The target is a type II toxin-antitoxin system mRNA interferase toxin of the RelE/StbE family, from Candidatus Uhrbacteria.

Target sequence: MYVIVPSKRFRRQVKQLRKADSKLLDQLNGAIETLRLGKTLPRQNNDHSLMGSMRKFRECHIAPDWLLIYRKDEKVLLLELTATGTHTKLFD

Starting antibody Fv, numbered sequentially along each chain: VH: EVQLQESGAELMKPGASVKISCKATGYTFSASRVEWIKQRPGHSLEWIGEINPVLEFEYYNEKVKGKVTFTADASSNTAYMQLSSLTSEDSAVYYCARIPFAEDYWGQGTTLTVSS VL: DIELTQSPATLSVTPGDSVSLSCRASQSVGDSLHWYQQKSHESPRLLIKYATILQSGIPSRFSGSGSGTDFTLSINSVETEDFGVYFCQQSKGVPFTFGGGTKLDIK

The two are predicted to dock like this:
Amino acid sequence: MYVIVPSKRFRRQVKQLRKADSKLLDQLNGAIETLRLGKTLPRQNNDHSLMGSMRKFRECHIAPDWLLIYRKDEKVLLLELTATGTHTKLFD
Amino acid sequence: EVQLQESGAELMKPGASVKISCKATGYTFSASRVEWIKQRPGHSLEWIGEINPVLEFEYYNEKVKGKVTFTADASSNTAYMQLSSLTSEDSAVYYCARIPFAEDYWGQGTTLTVSS
Amino acid sequence: DIELTQSPATLSVTPGDSVSLSCRASQSVGDSLHWYQQKSHESPRLLIKYATILQSGIPSRFSGSGSGTDFTLSINSVETEDFGVYFCQQSKGVPFTFGGGTKLDIK
Repeated sequence: MYVIVPSKRFRRQVKQLRKADSKLLDQLNGAIETLRLGKTLPRQNNDHSLMGSMRKFRECHIAPDWLLIYRKDEKVLLLELTATGTHTKLFD
Repeated sequence: EVQLQESGAELMKPGASVKISCKATGYTFSASRVEWIKQRPGHSLEWIGEINPVLEFEYYNEKVKGKVTFTADASSNTAYMQLSSLTSEDSAVYYCARIPFAEDYWGQGTTLTVSS
Repeated sequence: DIELTQSPATLSVTPGDSVSLSCRASQSVGDSLHWYQQKSHESPRLLIKYATILQSGIPSRFSGSGSGTDFTLSINSVETEDFGVYFCQQSKGVPFTFGGGTKLDIK
């Protein structure tokens, strides 16, 4: 069991997602619950490490162009929720 | 087994404030939202808004801005809804719920009666 | 806000009849339309989520269909325990909204 630690950016983005697409928000919550329990995401989520200076972070696909950026600290069991959004919104 | 238990019925005077509680048992509010719903006698259900205590966001129906405040206490697994400046239009049954996912994830309802 | 219009407002039937309840949205909600049953002095009970998904513990005589703006709850061979009010609810956009309800009376 991981303790969820959402960033200020993540909280703001979830609030916007709530307004735009409640079904996608439910899919995001499902992925977060899987990660919180220490389970591996299904292959369809394409969970992988980011590159470069961000390689301590992971990304997974909640939908084809909707990402969750997160970090797990296994030593203290923290699940840091960094950001969520389209690839363009997160990396532009 | 998941249950939502609300606080008991309230009889209030106009102008007062009231705080309704919703305690969850059988799960935690970790990644879940708590929805609040109003039902006046003979009327349909009205969504008041929601709180996610862990993700720390709240969303209010514009129709209730300034009337309603949501809070939560993660240590007691309890969500709260405060209504202020009560009028007779606030007399209703108030539900907490997890929708659309929650089969049987509705509180039993809190009856609020505002009388002059 | 997305308005949901339910029809008819009241439906009186004999046990054994099959019925259809209508819910029409003022704009497309995709499949984000859910059906609840509420009996007198009880909390609502989820019957169907996402237009067509029958919930665990709900009798198979209940079914849902539709997408976009037009949705139907069907009850095949109504039983006396089915009386009550039926609400549709959309979760496509905030605020979430409910229909005005259809009261199912058993003759």

All structures and binding effects described here are predicted by computation rather than measured in a laboratory.

## Candidate 1: VH 35

With VH p.Glu35Leu, computed binding goes down. Glu35 lies at the edge of contact with target Arg18, and the leucine variant has no reliable pose. Removing a negative charge near this arginine may be the cost. The starting design remains the incumbent.

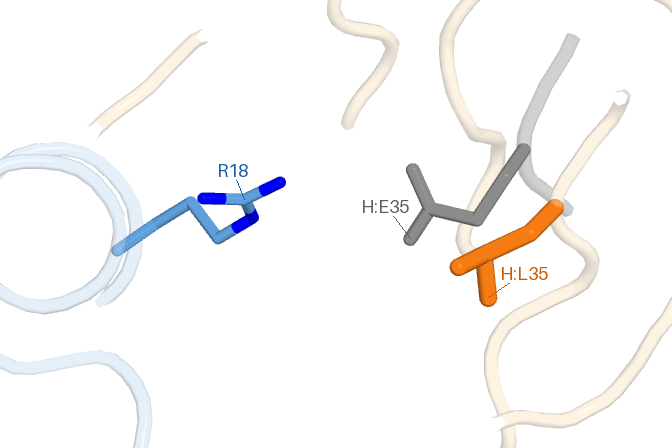
VH p.Glu35Leu beside target Arg18, with the old side chain gray, the new one orange and target residues blue. Only one of the repeated predictions is pictured each time, with dashes for its possible hydrogen bonds; only those that persist from model to model count as bonds in the text.

## Candidate 2: VH 54

VH p.Val54Ala ranks about the same and is not kept. Valine rests against Ile4 on a target strand, whereas alanine only grazes Ile4 and Pro6. VH Glu56 gains contact with target Pro6, perhaps offsetting the smaller side chain.

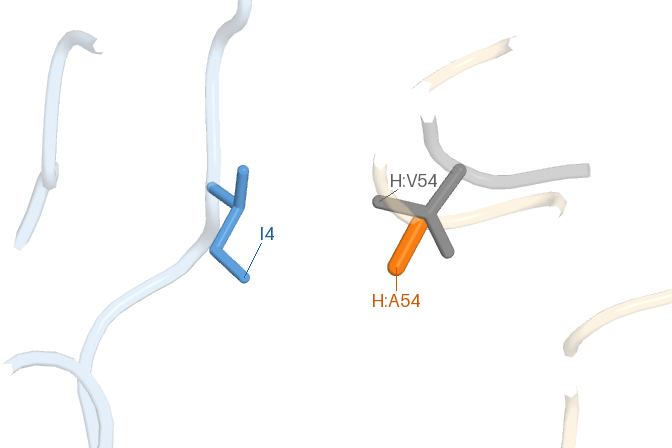
VH p.Val54Ala with target Ile4.

## Candidate 3: VH 56

VH p.Glu56Arg leaves predicted binding essentially unchanged, so the incumbent stays. A salt bridge to target Arg11 gives way to a backbone hydrogen bond and neighboring positive charges. Since even charge reversal is tolerated, the bridge probably contributes little.

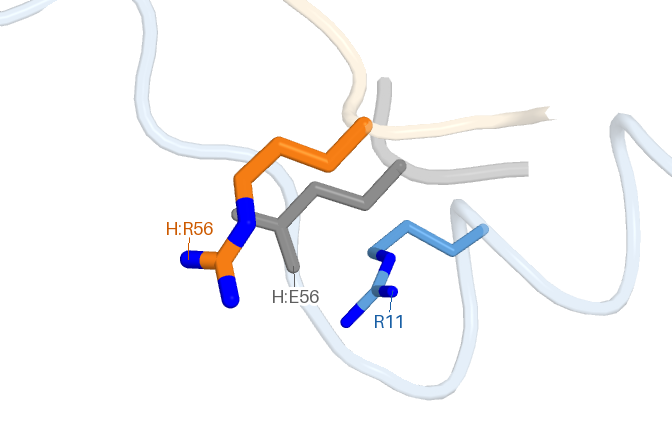
VH p.Glu56Arg with target Arg11.

## Candidate 4: VL 50 and 91

VL p.Tyr50Leu/p.Ser91Asn ranks level with the incumbent and is set aside. Leu50 loses the tyrosine's hydrogen bond to target Asp26 and most of its contact with Lys23. Asn91 preserves a backbone hydrogen bond with target Ser22, and VH Phe101 now meets Lys23, which may compensate.

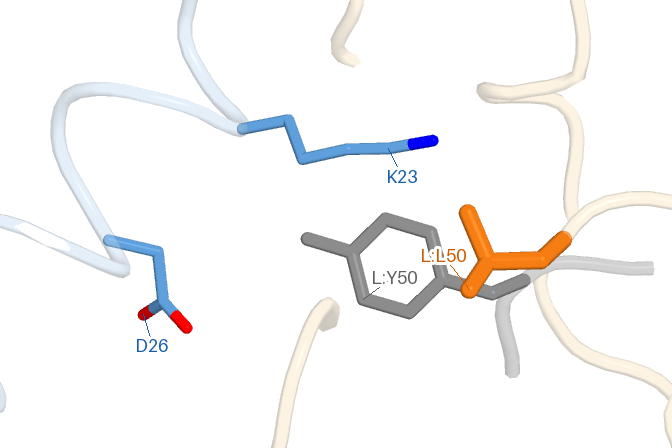
VL p.Tyr50Leu with target Lys23 and Asp26.

## Candidate 5: VH 50

VH p.Glu50Ala is predicted to weaken binding and is rejected. Glu50, in CDR-H2, lies against target Arg18 and forms a salt bridge with it. Alanine offers neither the reach nor the charge, a likely reason the variant cannot be placed with confidence.

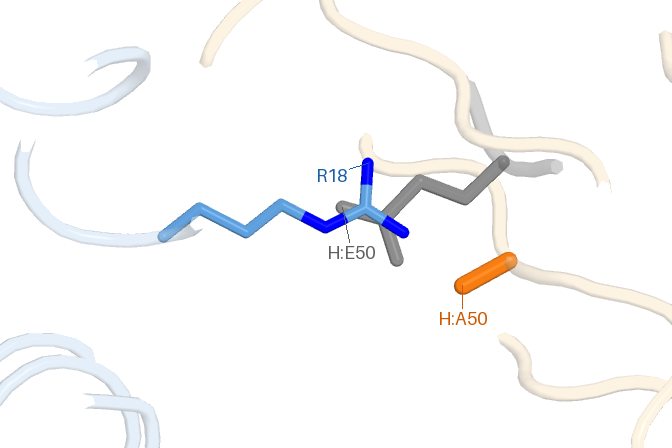
VH p.Glu50Ala with target Arg18.

## Candidate 6: VL 50 and 91

VL p.Tyr50Pro/p.Ser91Asp ranks worse and is dropped. The original residues engage target Lys23, Asp26 and Ser22, but the variant has no dependable pose. Proline could distort CDR-L2, or aspartate could bring an unwelcome charge; their effects cannot be separated.

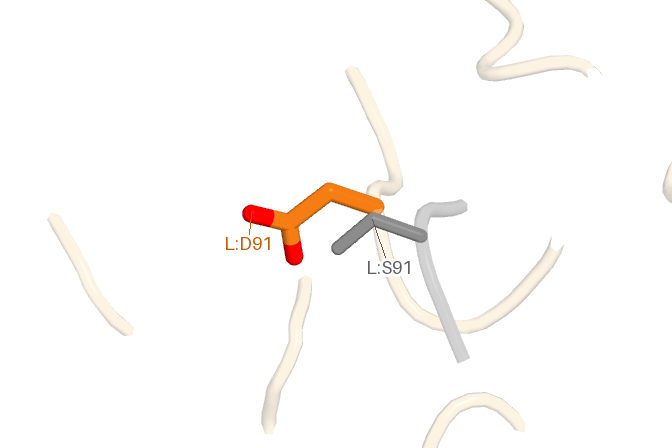
VL p.Ser91Asp, with no target residue close enough to draw.

## Candidate 7: VL 32

VL p.Ser32Glu gives a predicted loss and is discarded. Serine only brushes target Lys23. Glutamate might seem a natural partner for that lysine, yet the resulting pose is uncertain, and the contacts do not explain the loss.

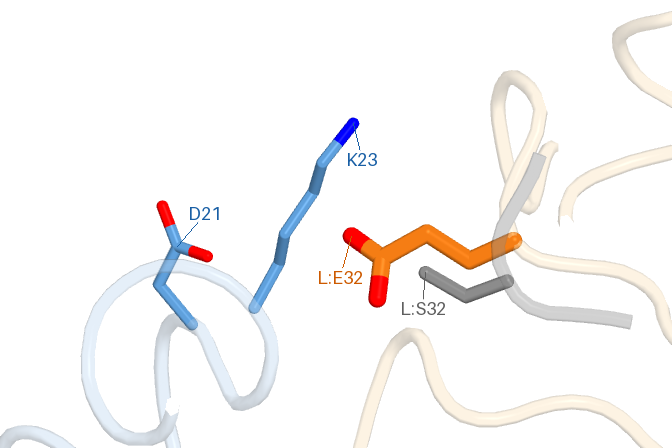
VL p.Ser32Glu with target Asp21 and Lys23.

## Candidate 8: VH 59 and 100, VL 92

VH p.Tyr59Glu/p.Pro100Tyr with VL p.Lys92Arg is predicted to bind worse, leaving the incumbent in place. Tyr59 lies against target Lys19, while Pro100 is marginally in contact with Asp26, and Lys92 with Ala20 and Ser22. No convincing pose emerges, and no single mutation can be blamed.

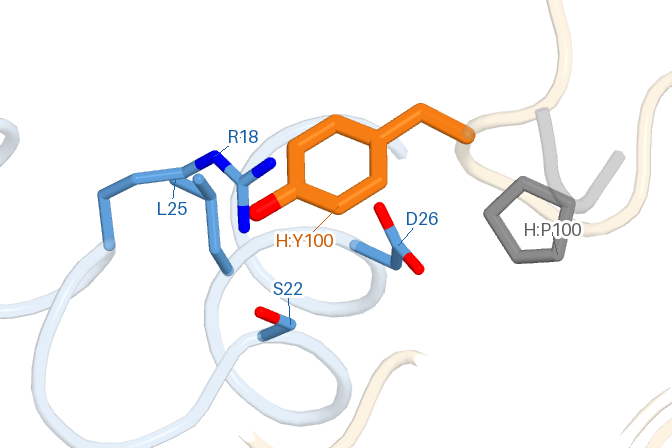
VH p.Pro100Tyr laid onto the earlier design's pose, with target Arg18, Ser22, Leu25 and Asp26.

## Candidate 9: VH 31

VH p.Ala31Leu makes no appreciable difference to computed binding and is not adopted. Alanine skims target Asn29 and Glu33, and leucine settles against Glu33. A charged neighbor presumably offers little reward for added hydrophobic surface.

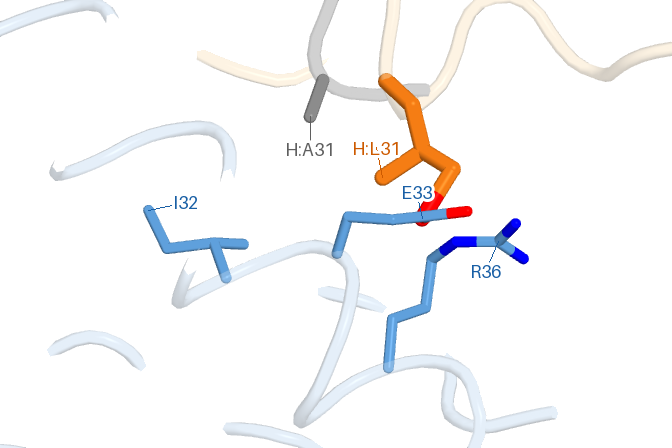
VH p.Ala31Leu with target Ile32, Glu33 and Arg36.

## Candidate 10: VH 55, VL 29

With VH p.Leu55Tyr and VL p.Val29Ile, computed binding goes up, and this candidate becomes the incumbent. Leu55 sits loosely over a largely hydrophobic target patch. Tyrosine fits against Phe10, Val14 and Asn29, and hydrogen-bonds to Asn29. VH Tyr59 also gains contact with target Lys15, including a hydrogen bond to its backbone.

VL residue 29 makes no lasting target contact in either form. The tyrosine, with its broad ring and polar tip, is therefore the likelier cause, although it is not tested alone.

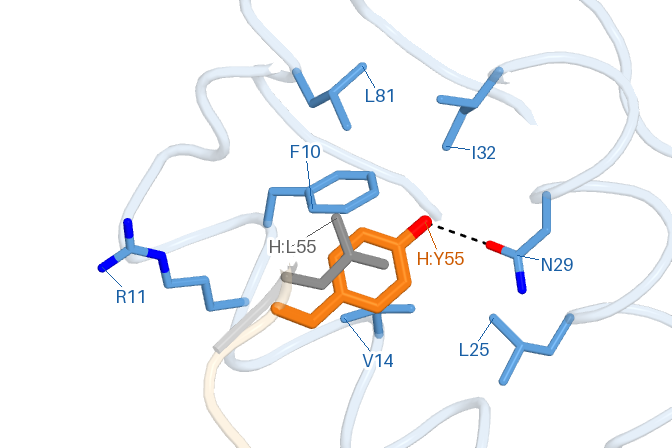
VH p.Leu55Tyr with target Phe10, Arg11, Val14, Leu25, Asn29, Ile32 and Leu81.

## Candidate 11: VH 50, 56 and 101

VH p.Glu50Gln/p.Glu56Met/p.Phe101Val ranks worse and is not carried forward. Gln50 replaces the salt bridge to target Arg18 with a hydrogen bond, Met56 lets go of Arg11, and Val101 makes firmer contact with Asp26. The pose shifts, and VH Phe29 loses target Ile4, Asn29 and Ile32. Given candidates 3 and 5, the missing charge at position 50 is a reasonable suspect.

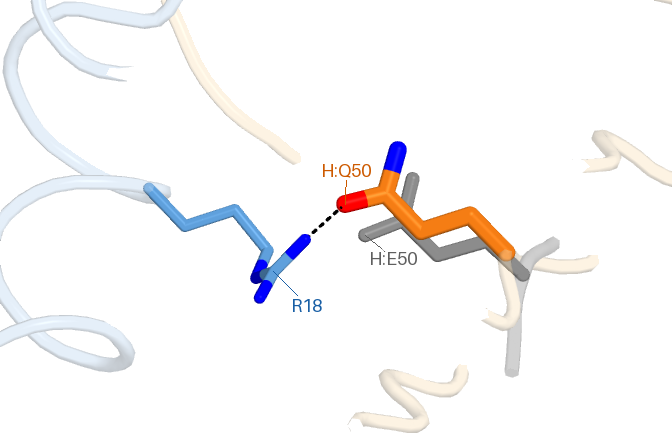
VH p.Glu50Gln with target Arg18.

## Candidate 12: VH 33, 57 and 101

VH p.Arg33Asn/p.Phe57Tyr/p.Phe101Pro brings a large predicted gain and takes over as incumbent. Neutral Asn33 removes a positive charge from beside target Arg18. Tyr57 keeps the phenylalanine's contacts with Lys15 and Arg18 and adds Val14. In CDR-H3, Pro101 nestles against target Ser22, Lys23 and Asp26, where phenylalanine had only skirted Asp26.

VH Glu58 also gains a backbone hydrogen bond with target Lys15, although VH Phe29 loses contacts. Reduced repulsion and a closer fit probably help, but the credit belongs to the set.

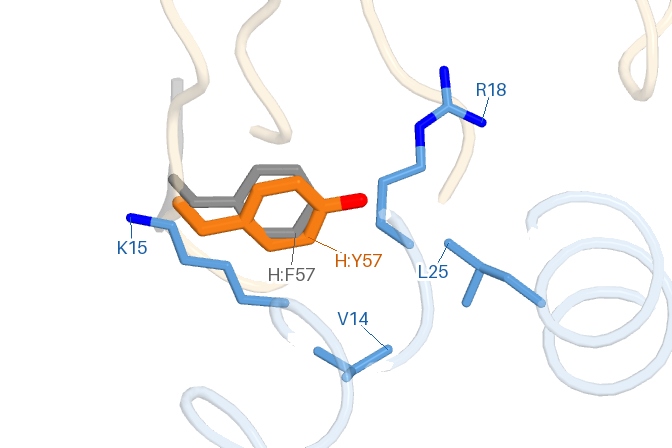
VH p.Phe57Tyr with target Val14, Lys15, Arg18 and Leu25.

## Candidate 13: VH 55, 59 and 101

VH p.Tyr55Val/p.Tyr59Asp/p.Pro101Gln is predicted to bind far worse and is rejected. Val55 retains target Phe10 but loses Val14, Asn29 and Ile32. Asp59 gives up the tyrosine's hold on Lys15 and Arg18 and scarcely reaches Lys19. Gln101 keeps only a faint contact with Asp26. The combined loss of packing and hydrogen bonds plausibly explains the drop.

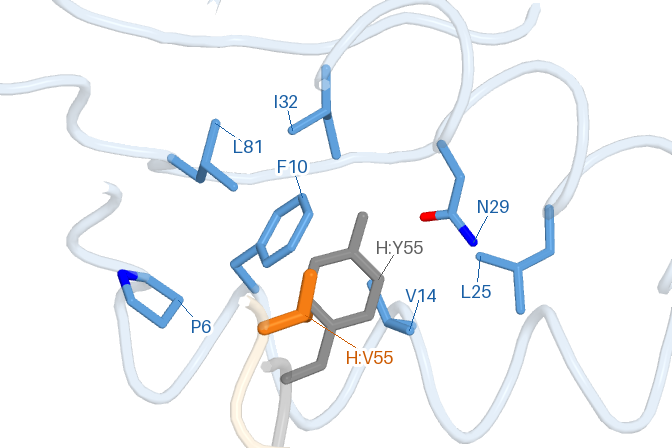
VH p.Tyr55Val with target Pro6, Phe10, Val14, Leu25, Asn29, Ile32 and Leu81.

## Candidate 14: VH 31

VH p.Ala31Leu, made on the current incumbent, is predicted to strengthen binding and is adopted. Alanine's backbone hydrogen bond with target Asn29 disappears, but leucine keeps contact with Asn29 and reaches Ile32. VH Phe29 also comes to rest on target Ile4 and Arg36.

In candidate 9, the same leucine met Glu33 to no effect. The intervening mutations appear to have given it a hydrophobic partner, so a mutation's value can depend on its background.

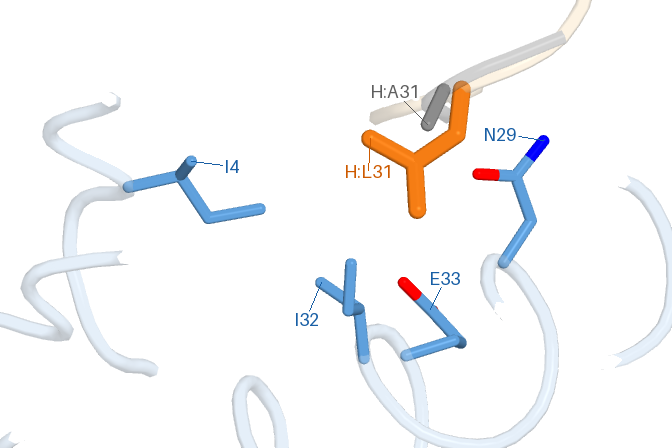
VH p.Ala31Leu with target Ile4, Asn29, Ile32 and Glu33.

## Candidate 15: VL 50

Computed binding holds steady with VL p.Tyr50Phe, and the incumbent stays. Both rings lie against target Lys23. The tyrosine no longer hydrogen-bonds to Asp26 in this background, so its hydroxyl seems dispensable.

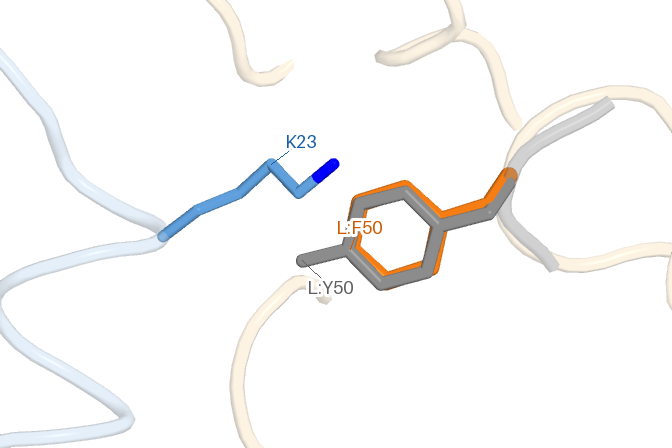
VL p.Tyr50Phe with target Lys23.

## Candidate 16: VH 59

VH p.Tyr59Trp ranks about equally and is not retained. Tryptophan reproduces the hydrogen bond to the backbone of target Lys15 and the packing on Lys15, Arg18 and Lys19. Either ring apparently suits the long hydrocarbon portions of these basic side chains.

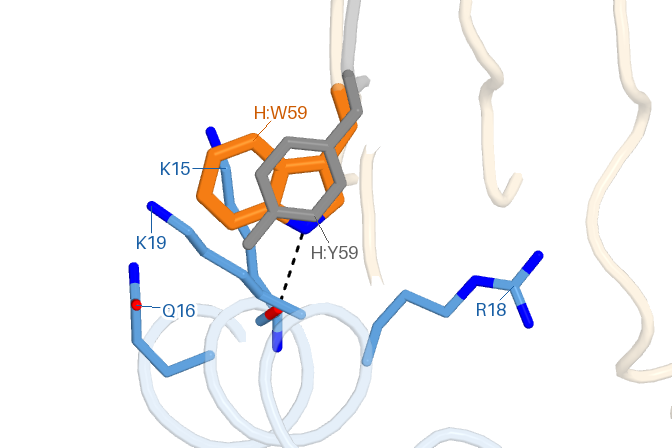
VH p.Tyr59Trp with target Lys15, Gln16, Arg18 and Lys19.

## Candidate 17: VH 59, VL 91

VH p.Tyr59Arg with VL p.Ser91Lys causes a large predicted loss and is discarded. Arg59 loses target Lys15 and Lys19 and puts a positive charge against Arg18. Lys91 loses serine's light contact with Ser22. VL Val94 and Phe96 also release target Lys19 and Arg18, respectively. Repulsion from this basic surface and the missing ring may both contribute.

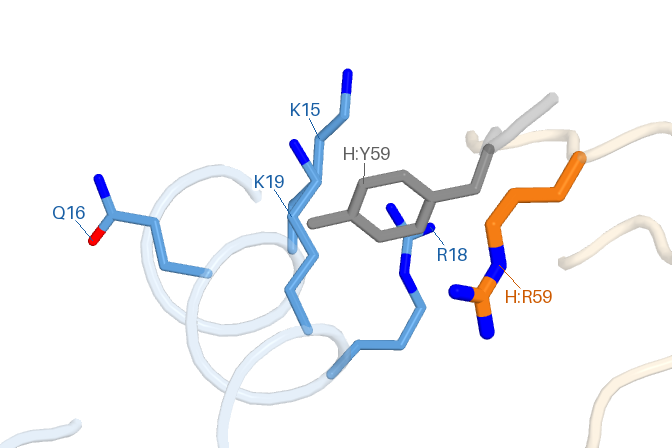
VH p.Tyr59Arg with target Lys15, Gln16, Arg18 and Lys19.

## Candidate 18: VH 55 and 102

Computed binding goes down sharply with VH p.Tyr55Leu/p.Ala102Thr, so the incumbent stands. Leu55 holds only target Phe10, giving up Val14, Ile32 and the hydrogen bond to Asn29. Thr102, like alanine, hardly meets Asp26. Together with candidates 10 and 13, this points to the lost tyrosine, though threonine may contribute.

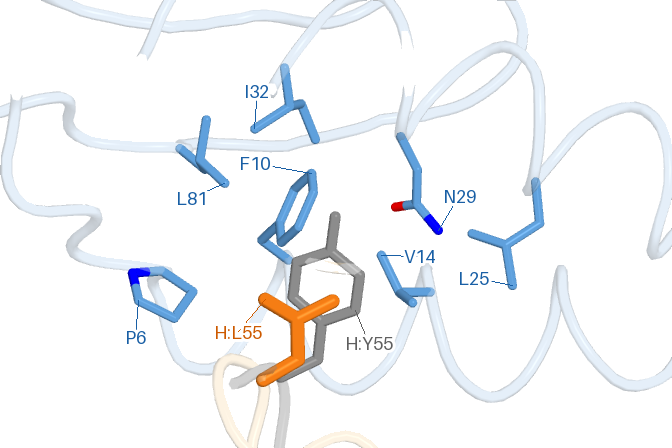
VH p.Tyr55Leu with target Pro6, Phe10, Val14, Leu25, Asn29, Ile32 and Leu81.

## The resulting design

Candidate 14 is the best overall. It carries VH p.Ala31Leu/p.Arg33Asn/p.Leu55Tyr/p.Phe57Tyr/p.Phe101Pro and VL p.Val29Ile, has a confidently modelled interface, and is predicted to bind far better than the starting design.

Final sequence: VH: EVQLQESGAELMKPGASVKISCKATGYTFSLSNVEWIKQRPGHSLEWIGEINPVYEYEYYNEKVKGKVTFTADASSNTAYMQLSSLTSEDSAVYYCARIPPAEDYWGQGTTLTVSS VL: DIELTQSPATLSVTPGDSVSLSCRASQSIGDSLHWYQQKSHESPRLLIKYATILQSGIPSRFSGSGSGTDFTLSINSVETEDFGVYFCQQSKGVPFTFGGGTKLDIK

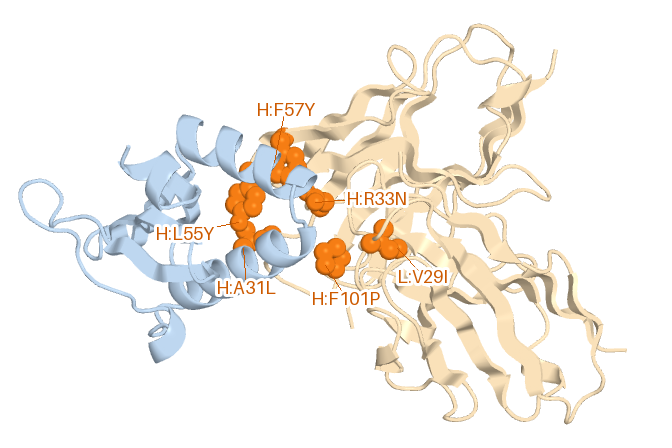
The final complex, with the target pale blue, the binder pale orange and side chains that differ from the start as orange spheres.

## What the target asks of a binder

The predictions favor acidic partners for target Arg18, at VH Glu35 and Glu50, and aromatic rings along the same basic helix, at VH Tyr57 and at VH 59, where tyrosine or tryptophan serves. At VH 55 they favor tyrosine, which covers target Phe10, Val14 and Ile32 while hydrogen-bonding to Asn29. Leucine at VH 31 helps once it can reach Ile32. Neutral VH Asn33 and compact VH Pro101 are favored as part of a set with Tyr57.

VH 54, VH 56 and VL 50 tolerate some variation. The predictions argue against removing the acids near target Arg18 and, from combined mutations, against smaller aliphatic residues at VH 55 or charged residues at VH 59 and VL 91. Even beside a target lysine, an added acid such as VL Glu32 can lower computed binding.